The target was a DUF1857 domain-containing protein from Pseudomonadota.

Target sequence: MNFEHLVVVNDPANPLASPLTREEVWFGLLCRVLDSRPFLPGLEACRILERTETEFRRELDFGSVVIRDQVTVQPMDWVRFESERTETHAGGTLTIAIEEPAPETMVLRFEYRTTLSEHTSGDDVAYAEFVKSAYHASDLDTLRVIRMIAESSRLH

Starting minibinder sequence: NPPDTPGGREALRMLDKLSAAIDSSPEDLKRLLRELLDTLKRNFKGTDKYHLIMIFYAIADNPKYFPTPEAREKMKEVVKEFFNGVDVPEFLSN

Folding the sequences together gives this model.
Amino acid sequence: MNFEHLVVVNDPANPLASPLTREEVWFGLLCRVLDSRPFLPGLEACRILERTETEFRRELDFGSVVIRDQVTVQPMDWVRFESERTETHAGGTLTIAIEEPAPETMVLRFEYRTTLSEHTSGDDVAYAEFVKSAYHASDLDTLRVIRMIAESSRLH
Amino acid sequence: NPPDTPGGREALRMLDKLSAAIDSSPEDLKRLLRELLDTLKRNFKGTDKYHLIMIFYAIADNPKYFPTPEAREKMKEVVKEFFNGVDVPEFLSN
Repeated sequence: MNFEHLVVVNDPANPLASPLTREEVWFGLLCRVLDSRPFLPGLEACRILERTETEFRRELDFGSVVIRDQVTVQPMDWVRFESERTETHAGGTLTIAIEEPAPETMVLRFEYRTTLSEHTSGDDVAYAEFVKSAYHASDLDTLRVIRMIAESSRLH
Repeated sequence: NPPDTPGGREALRMLDKLSAAIDSSPEDLKRLLRELLDTLKRNFKGTDKYHLIMIFYAIADNPKYFPTPEAREKMKEVVKEFFNGVDVPEFLSN
């Protein structure tokens, strides 16, 4: 099952929150790469096993399950998390991209590629949408954490 | 908005029960989590333990269902204890 979610970061027509710079959003995304604990509920440890400037092999420890992923970053542009297939996890990909579709406008695109079943039956479709809703709530919370990091960084 | 199907309505009823039961004992909350787990396993293919953990933590941290930080922290601890008590084979489909 593949799906995406757009989260509005800056909207000049409805500026309920202070604008973030692309640099601030990128730094927040990099913080998620280096330590996902503030971003992923239930995560007990985020271990960087190997890294280069643009690639990270990680171990995400949720206690009862451990996930390994490969992270690729394009600085100031996007991050991609590719989880390793195991006997307990089917694997998947999340790409988070910074987009500026218009002046003073910024969105985050969360793009998921999963092995979750896509069935035509009503009940299976209902549970797929339920799962998507849970991931969408997590995406909104990611922006909340990025804003908190940016606000903390702006203090003297 | 929630899906308007029998399965979607049942999932929403369980989430409402869980939200209303936030002041209940951890044992009562885990029983409700068990009901949700069994419903998901019965009606959804291709899930595994990781997806279920992610879903349950996303629910526990969702201010729509748990408006206060205290409620969200309690529910995250209950979810953690719940999955520590659930064997990996239970997540695999029949």

All structures and effects on binding described here were predicted computationally rather than measured.

## Mutant 1

T5→H/L40→F gave a far higher predicted affinity than the starting binder and became the parent sequence. In the binder's N-terminal loop, T5 had only grazed the target, whereas H5 lay against target G122, V125 and A126 and hydrogen-bonded to the G122 backbone. In helix 2, F40 kept the leucine's partners, target Y127 and F130, whose rings may suit an aromatic neighbour. The binder also shifted, and this mutant did not separate the two contributions.

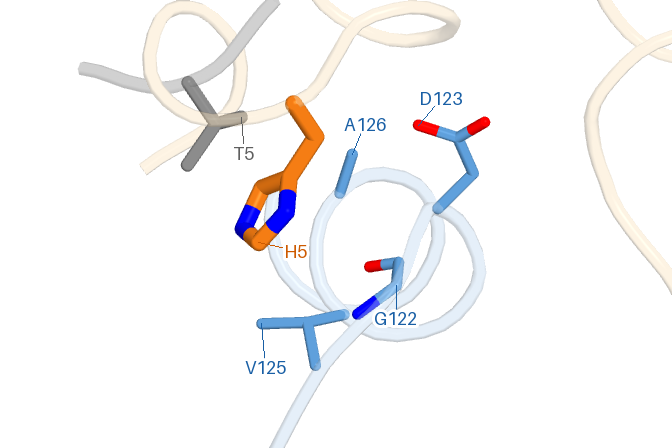
T5→H is shown with target G122, D123, V125 and A126, with the old side chain gray, the new one orange and target residues blue. The close-ups each come from a single predicted structure, whose polar contacts are dashed; some don't hold up in repeat predictions, and the text doesn't count them.

## Mutant 2

With A11→E/F40→N, the modelled interface deteriorated sharply, and the parent sequence was kept. Binder A11, in helix 1, had rested on target F130, and F40 on Y127 and F130. The mutant could not be placed reliably, so its contacts were unknown. Charged and polar groups were probably poor partners for this aromatic patch.

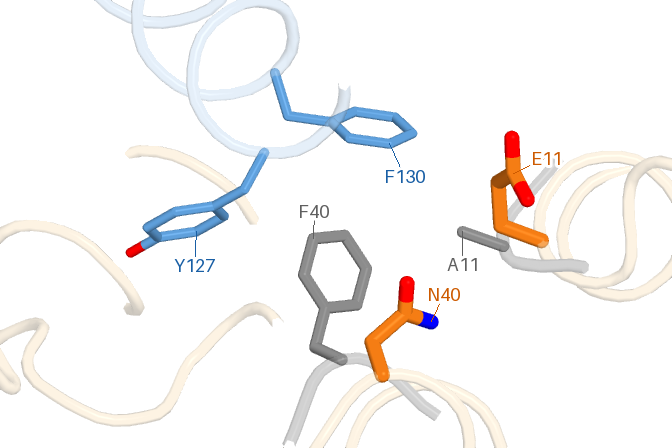
A11→E/F40→N is overlaid on the parent's pose beside target Y127 and F130.

## Mutant 3

T47→L/D48→L lowered predicted affinity greatly and was discarded. In the loop before binder helix 3, T47 had contacted target Y127, while D48 had met target T88 and H89 and hydrogen-bonded to the A90 backbone. Leucine's side chain cannot form that bond, a plausible cause, although no dependable binding geometry emerged and neither mutation was tested alone.

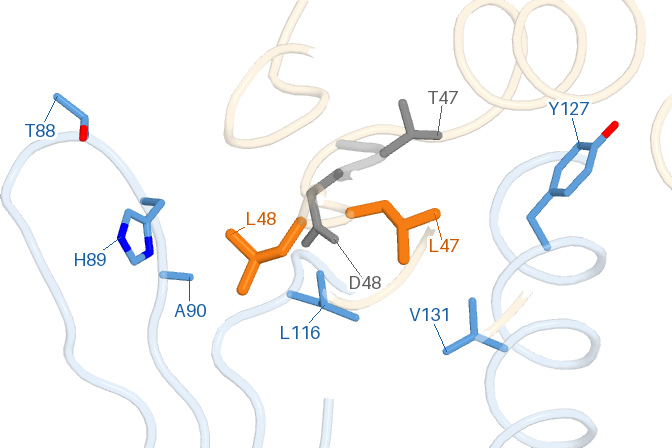
T47→L/D48→L is shown with target T88, H89, A90, L116, Y127 and V131.

## Mutant 4

P2→K/N84→K left predicted affinity about the same and was not retained. Binder loop residue P2 had touched target E129 and F130, and N84, in helix 4, had skimmed target E44. Neither lysine found a stable partner, suggesting that positive charge near these glutamates was not enough to secure a salt bridge.

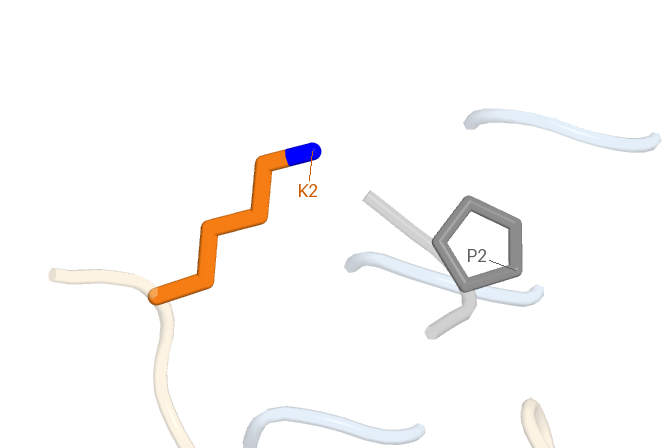
P2→K is shown with the parent overlaid on the new pose and no target residue near enough to draw.

## Mutant 5

For L12→A/F40→V, predicted affinity was far lower, and the parent sequence stood. Binder L12, in helix 1, had contacted target F130, but alanine made no lasting contact. V40 lost target Y127 and scarcely reached F130. The binder moved, bringing its M14, L15 and L36 onto these rings, which apparently did not make up for the lost hydrophobic bulk.

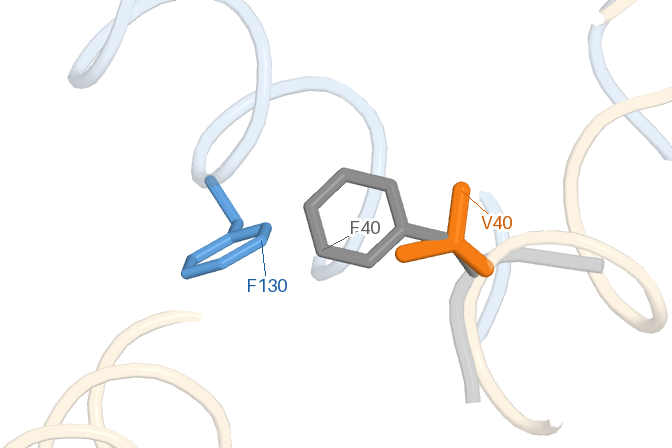
F40→V is shown beside target F130, with the parent overlaid on the new pose.

## Mutant 6

P2→S/H51→S caused a large deterioration of the modelled interface and was dropped. Binder H51, in helix 3, had sat against target L116, V131 and Y135 and hydrogen-bonded to Y135, which S51 only brushed. S2 lost the proline's contacts with target E129 and F130. The binder also shifted, and its H5 let go of target G122, so the penalty may have reflected the combined rearrangement more than any one lost contact.

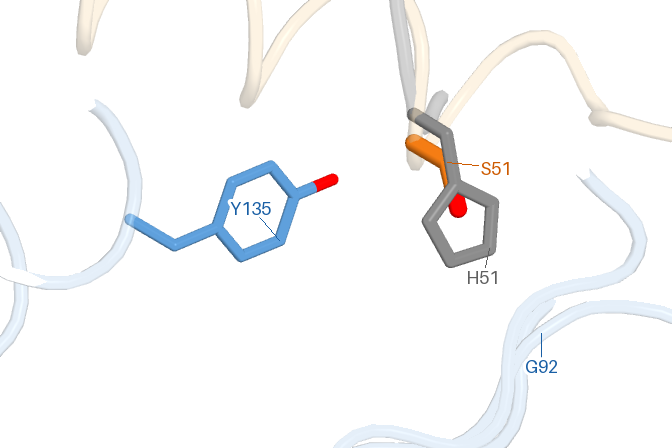
H51→S is shown with target G92 and Y135, with the parent overlaid on the new pose.

## Mutant 7

H5→T/K49→L improved the modelled interface and became the parent sequence. The restored T5 lay against target G122 and D123, hydrogen-bonding to D123 in place of the G122 backbone. At the start of binder helix 3, L49 gave up the lysine's hydrogen bond to target S64, kept the V65 contact and the backbone bond to T88, and added packing against T88. Leucine may better suit the nonpolar parts of V65 and T88, although the gain belonged to the pair.

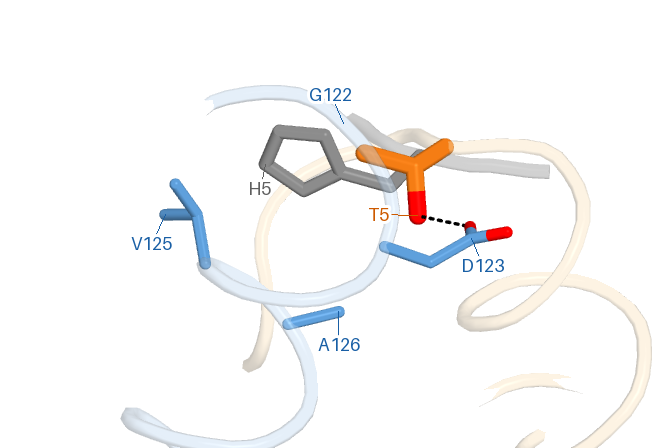
H5→T is shown with target G122, D123, V125 and A126.

## Mutant 8

After M54→L/F83→M, predicted affinity was essentially unchanged, and neither mutation was kept. In binder helix 3, M54 had touched target A134 and Y135, whereas L54 touched only Y135. In helix 4, the backbone of M83 hydrogen-bonded to target S64, which F83 had hardly reached. Small gains and losses may have cancelled.

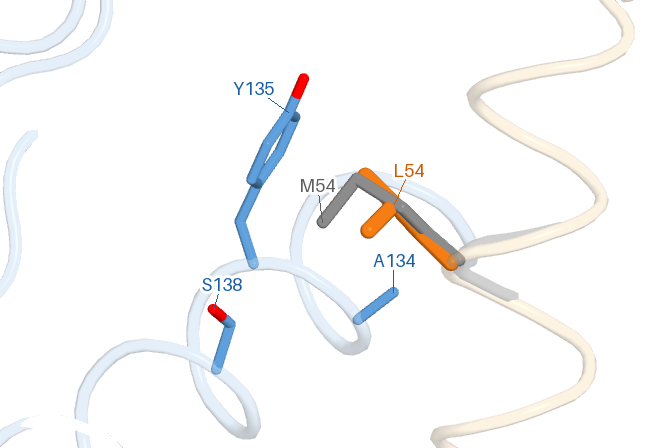
M54→L is shown with target A134, Y135 and S138.

## Mutant 9

T5→S/H51→A made little difference to predicted affinity and was not adopted. Serine kept the threonine's hydroxyl group and its hydrogen bond to target D123. Binder A51 lost the histidine's packing against target V131 and Y135 and its bond to Y135, and only grazed Y127. H51 thus appeared dispensable in this parent sequence, and its contacts alone did not explain the contrast with mutant 6.

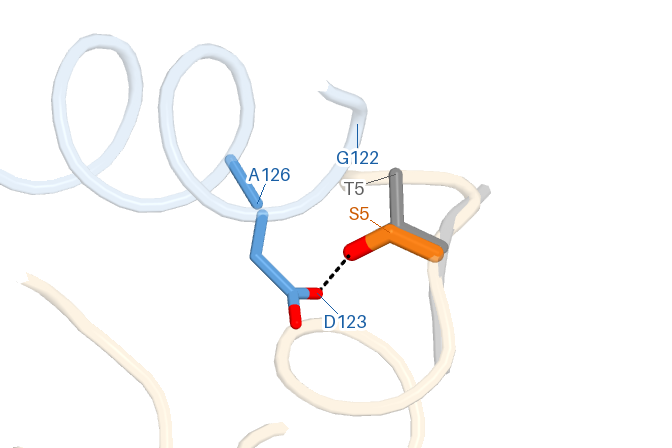
T5→S is shown with target G122, D123 and A126.

## Mutant 10

With P3→L/I53→M, predicted affinity was higher, and both mutations entered the parent sequence. Binder loop residue P3 had covered target V125, A126 and E129, and L3 exchanged V125 for F130. In helix 3, I53 had met target V65, whereas M53 reached F62. Both longer side chains thus found an aromatic ring, and either may have improved hydrophobic packing.

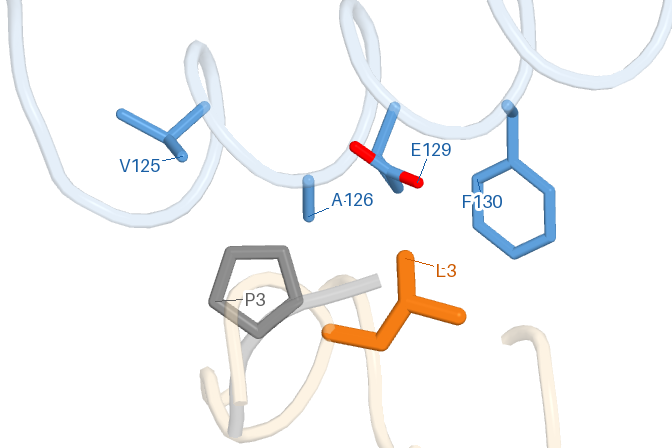
P3→L is shown with target V125, A126, E129 and F130.

## Mutant 11

T47→Y/L52→Y lowered predicted affinity and was set aside. Binder Y47 lost the threonine's contact with target Y127, while Y52, in helix 3, settled against that ring, which L52 had only skimmed. Binder F40 and I55 also lost contact with Y127, suggesting that the added bulk disturbed the existing packing.

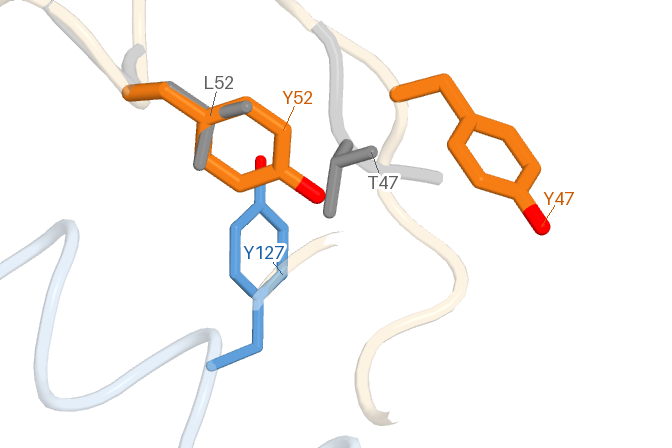
T47→Y/L52→Y is shown beside target Y127.

## Mutant 12

Under L15→F/K45→R, the modelled interface neither improved nor deteriorated appreciably, so the parent sequence remained. Both original binder residues had made only marginal contact. F15, in helix 1, now leaned on target F130, and loop residue R45 formed a salt bridge with target D124. The contacts did not explain the absence of a gain, although salt bridges often barely repay the cost of shedding water.

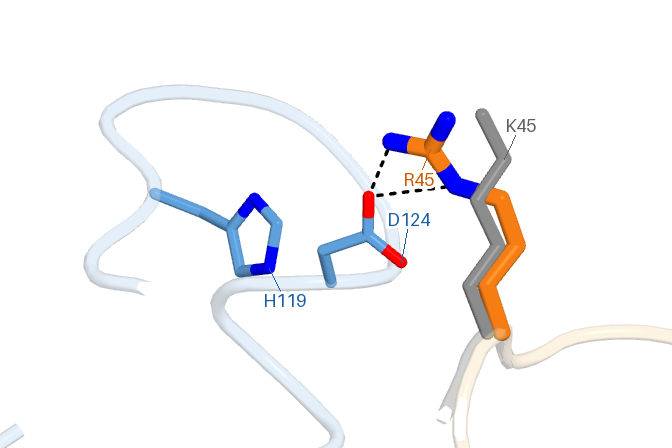
K45→R is shown with target H119 and D124.

## Mutant 13

P2→N/N84→K roughly matched the parent sequence in predicted affinity and was not carried forward. Binder N2 kept the proline's contact with target E129, added a hydrogen bond to it and touched V125. K84 lost the hydrogen bond that N84 had made to target E44. These changes may have offset each other, or both may have mattered little.

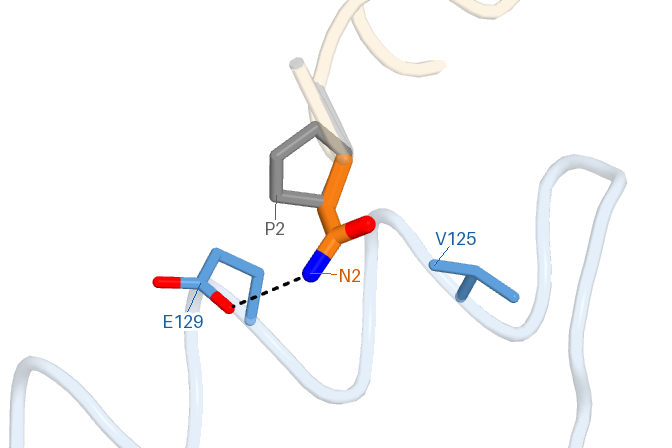
P2→N is shown with target V125 and E129.

## Mutant 14

L3→Y/M53→I had no clear effect on predicted affinity, and the parent sequence was kept. Binder Y3 held target E129 and F130 but lost A126, while I53 returned from target F62 to V65. Methionine was therefore not required alongside Y3, perhaps because a large residue at position 3 still covered F130.

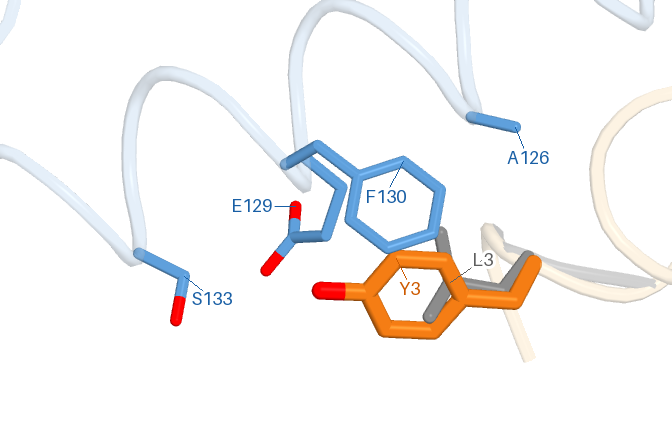
L3→Y is shown with target A126, E129, F130 and S133.

## Mutant 15

For T5→S/P6→E, predicted affinity stayed about level, and neither mutation was retained. Binder S5 reproduced the threonine's contacts with target G122 and D123, including the hydrogen bond. In helix 1, E6 only brushed target D123, as P6 had, which may explain why the like charges carried no evident cost.

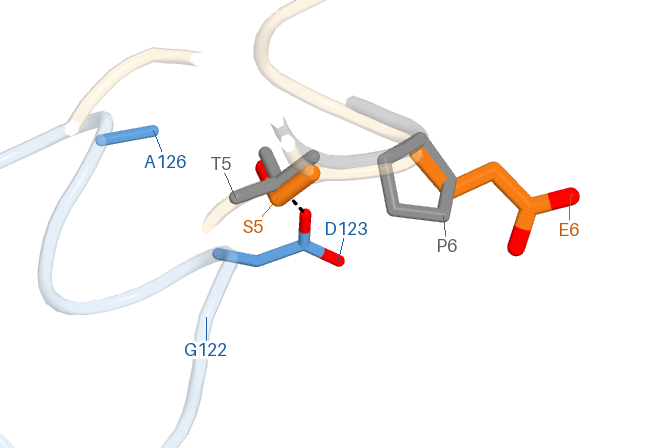
T5→S/P6→E is shown with target G122, D123 and A126.

## Mutant 16

T5→S/T47→V yielded a modelled interface comparable to that of the parent sequence, which it did not replace. Binder S5 kept the bond to target D123 and added one to the G122 backbone. V47 rested on target Y127 as the similarly shaped threonine had, suggesting that size mattered more here than the hydroxyl group.

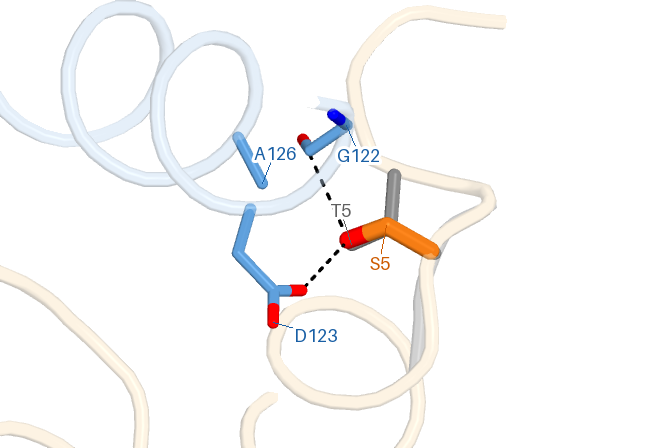
T5→S is shown beside target G122, D123 and A126.

## Mutant 17

With P2→S/T5→S, predicted affinity hardly moved, and the parent sequence stood. Binder S2 preserved the proline's contact with target E129, and S5 bonded to the target G122 backbone as well as D123. This tolerance argued against P2→S alone explaining mutant 6, although the parent sequences differed.

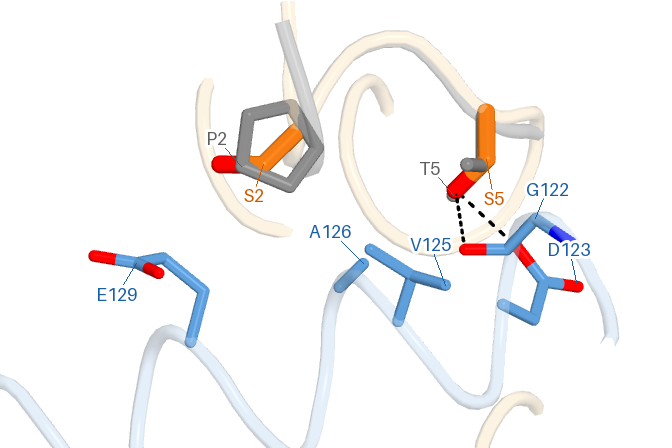
P2→S/T5→S is shown with target G122, D123, V125, A126 and E129.

## Final design and predicted preferences

The best design was mutant 10, with the sequence: NPLDTPGGREALRMLDKLSAAIDSSPEDLKRLLRELLDTFKRNFKGTDLYHLMMIFYAIADNPKYFPTPEAREKMKEVVKEFFNGVDVPEFLSN

It differed from the start by P3→L/L40→F/K49→L/I53→M, position 5 having returned to threonine. Its predicted affinity was far higher than that of the start, and its interface was modelled with confidence.

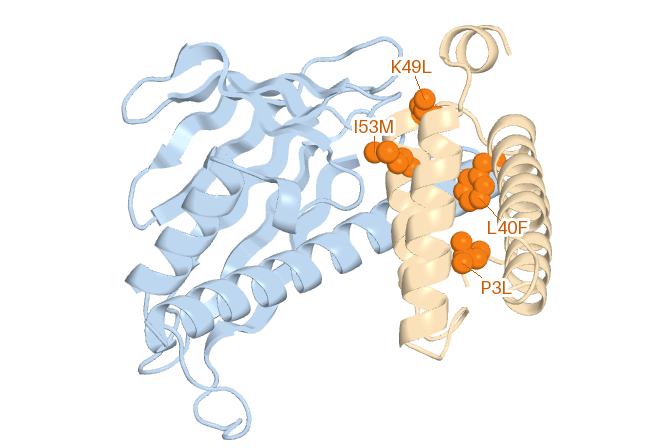
The final complex is shown with the target pale blue, the binder pale orange and side chains that differ from the start as orange spheres.

The predictions favored hydrophobic cover for target Y127 and F130, supplied by binder L3, A11, F40, F44 and I55, with a compact threonine or valine at 47. Phenylalanine at 40 accompanied the large gain, and both mutants that replaced it fared far worse, though always with a second mutation. Around target F62, V65 and T88 to A90, the favored arrangement combined nonpolar packing from binder L49, Y50 and M53 with hydrogen bonds to the target backbone, including that from D48. Binder M54, Y57 and A58 extended the interface to target A134, Y135, P41 and G42.

Threonine or serine at binder position 5 suited target D123, leucine or tyrosine served at 3, and positions 2 and 84 were mostly permissive. Position 51 remained ambiguous. The predictions disfavored the pairs that shrank 12 and 40, made 11 and 40 polar, or put leucines at 47 and 48, tyrosines at 47 and 52, or serines at 2 and 51. Overall, they favored closely fitted nonpolar side chains against the target's aromatic residues, while extra peripheral hydrogen bonds or a salt bridge brought no clear gain.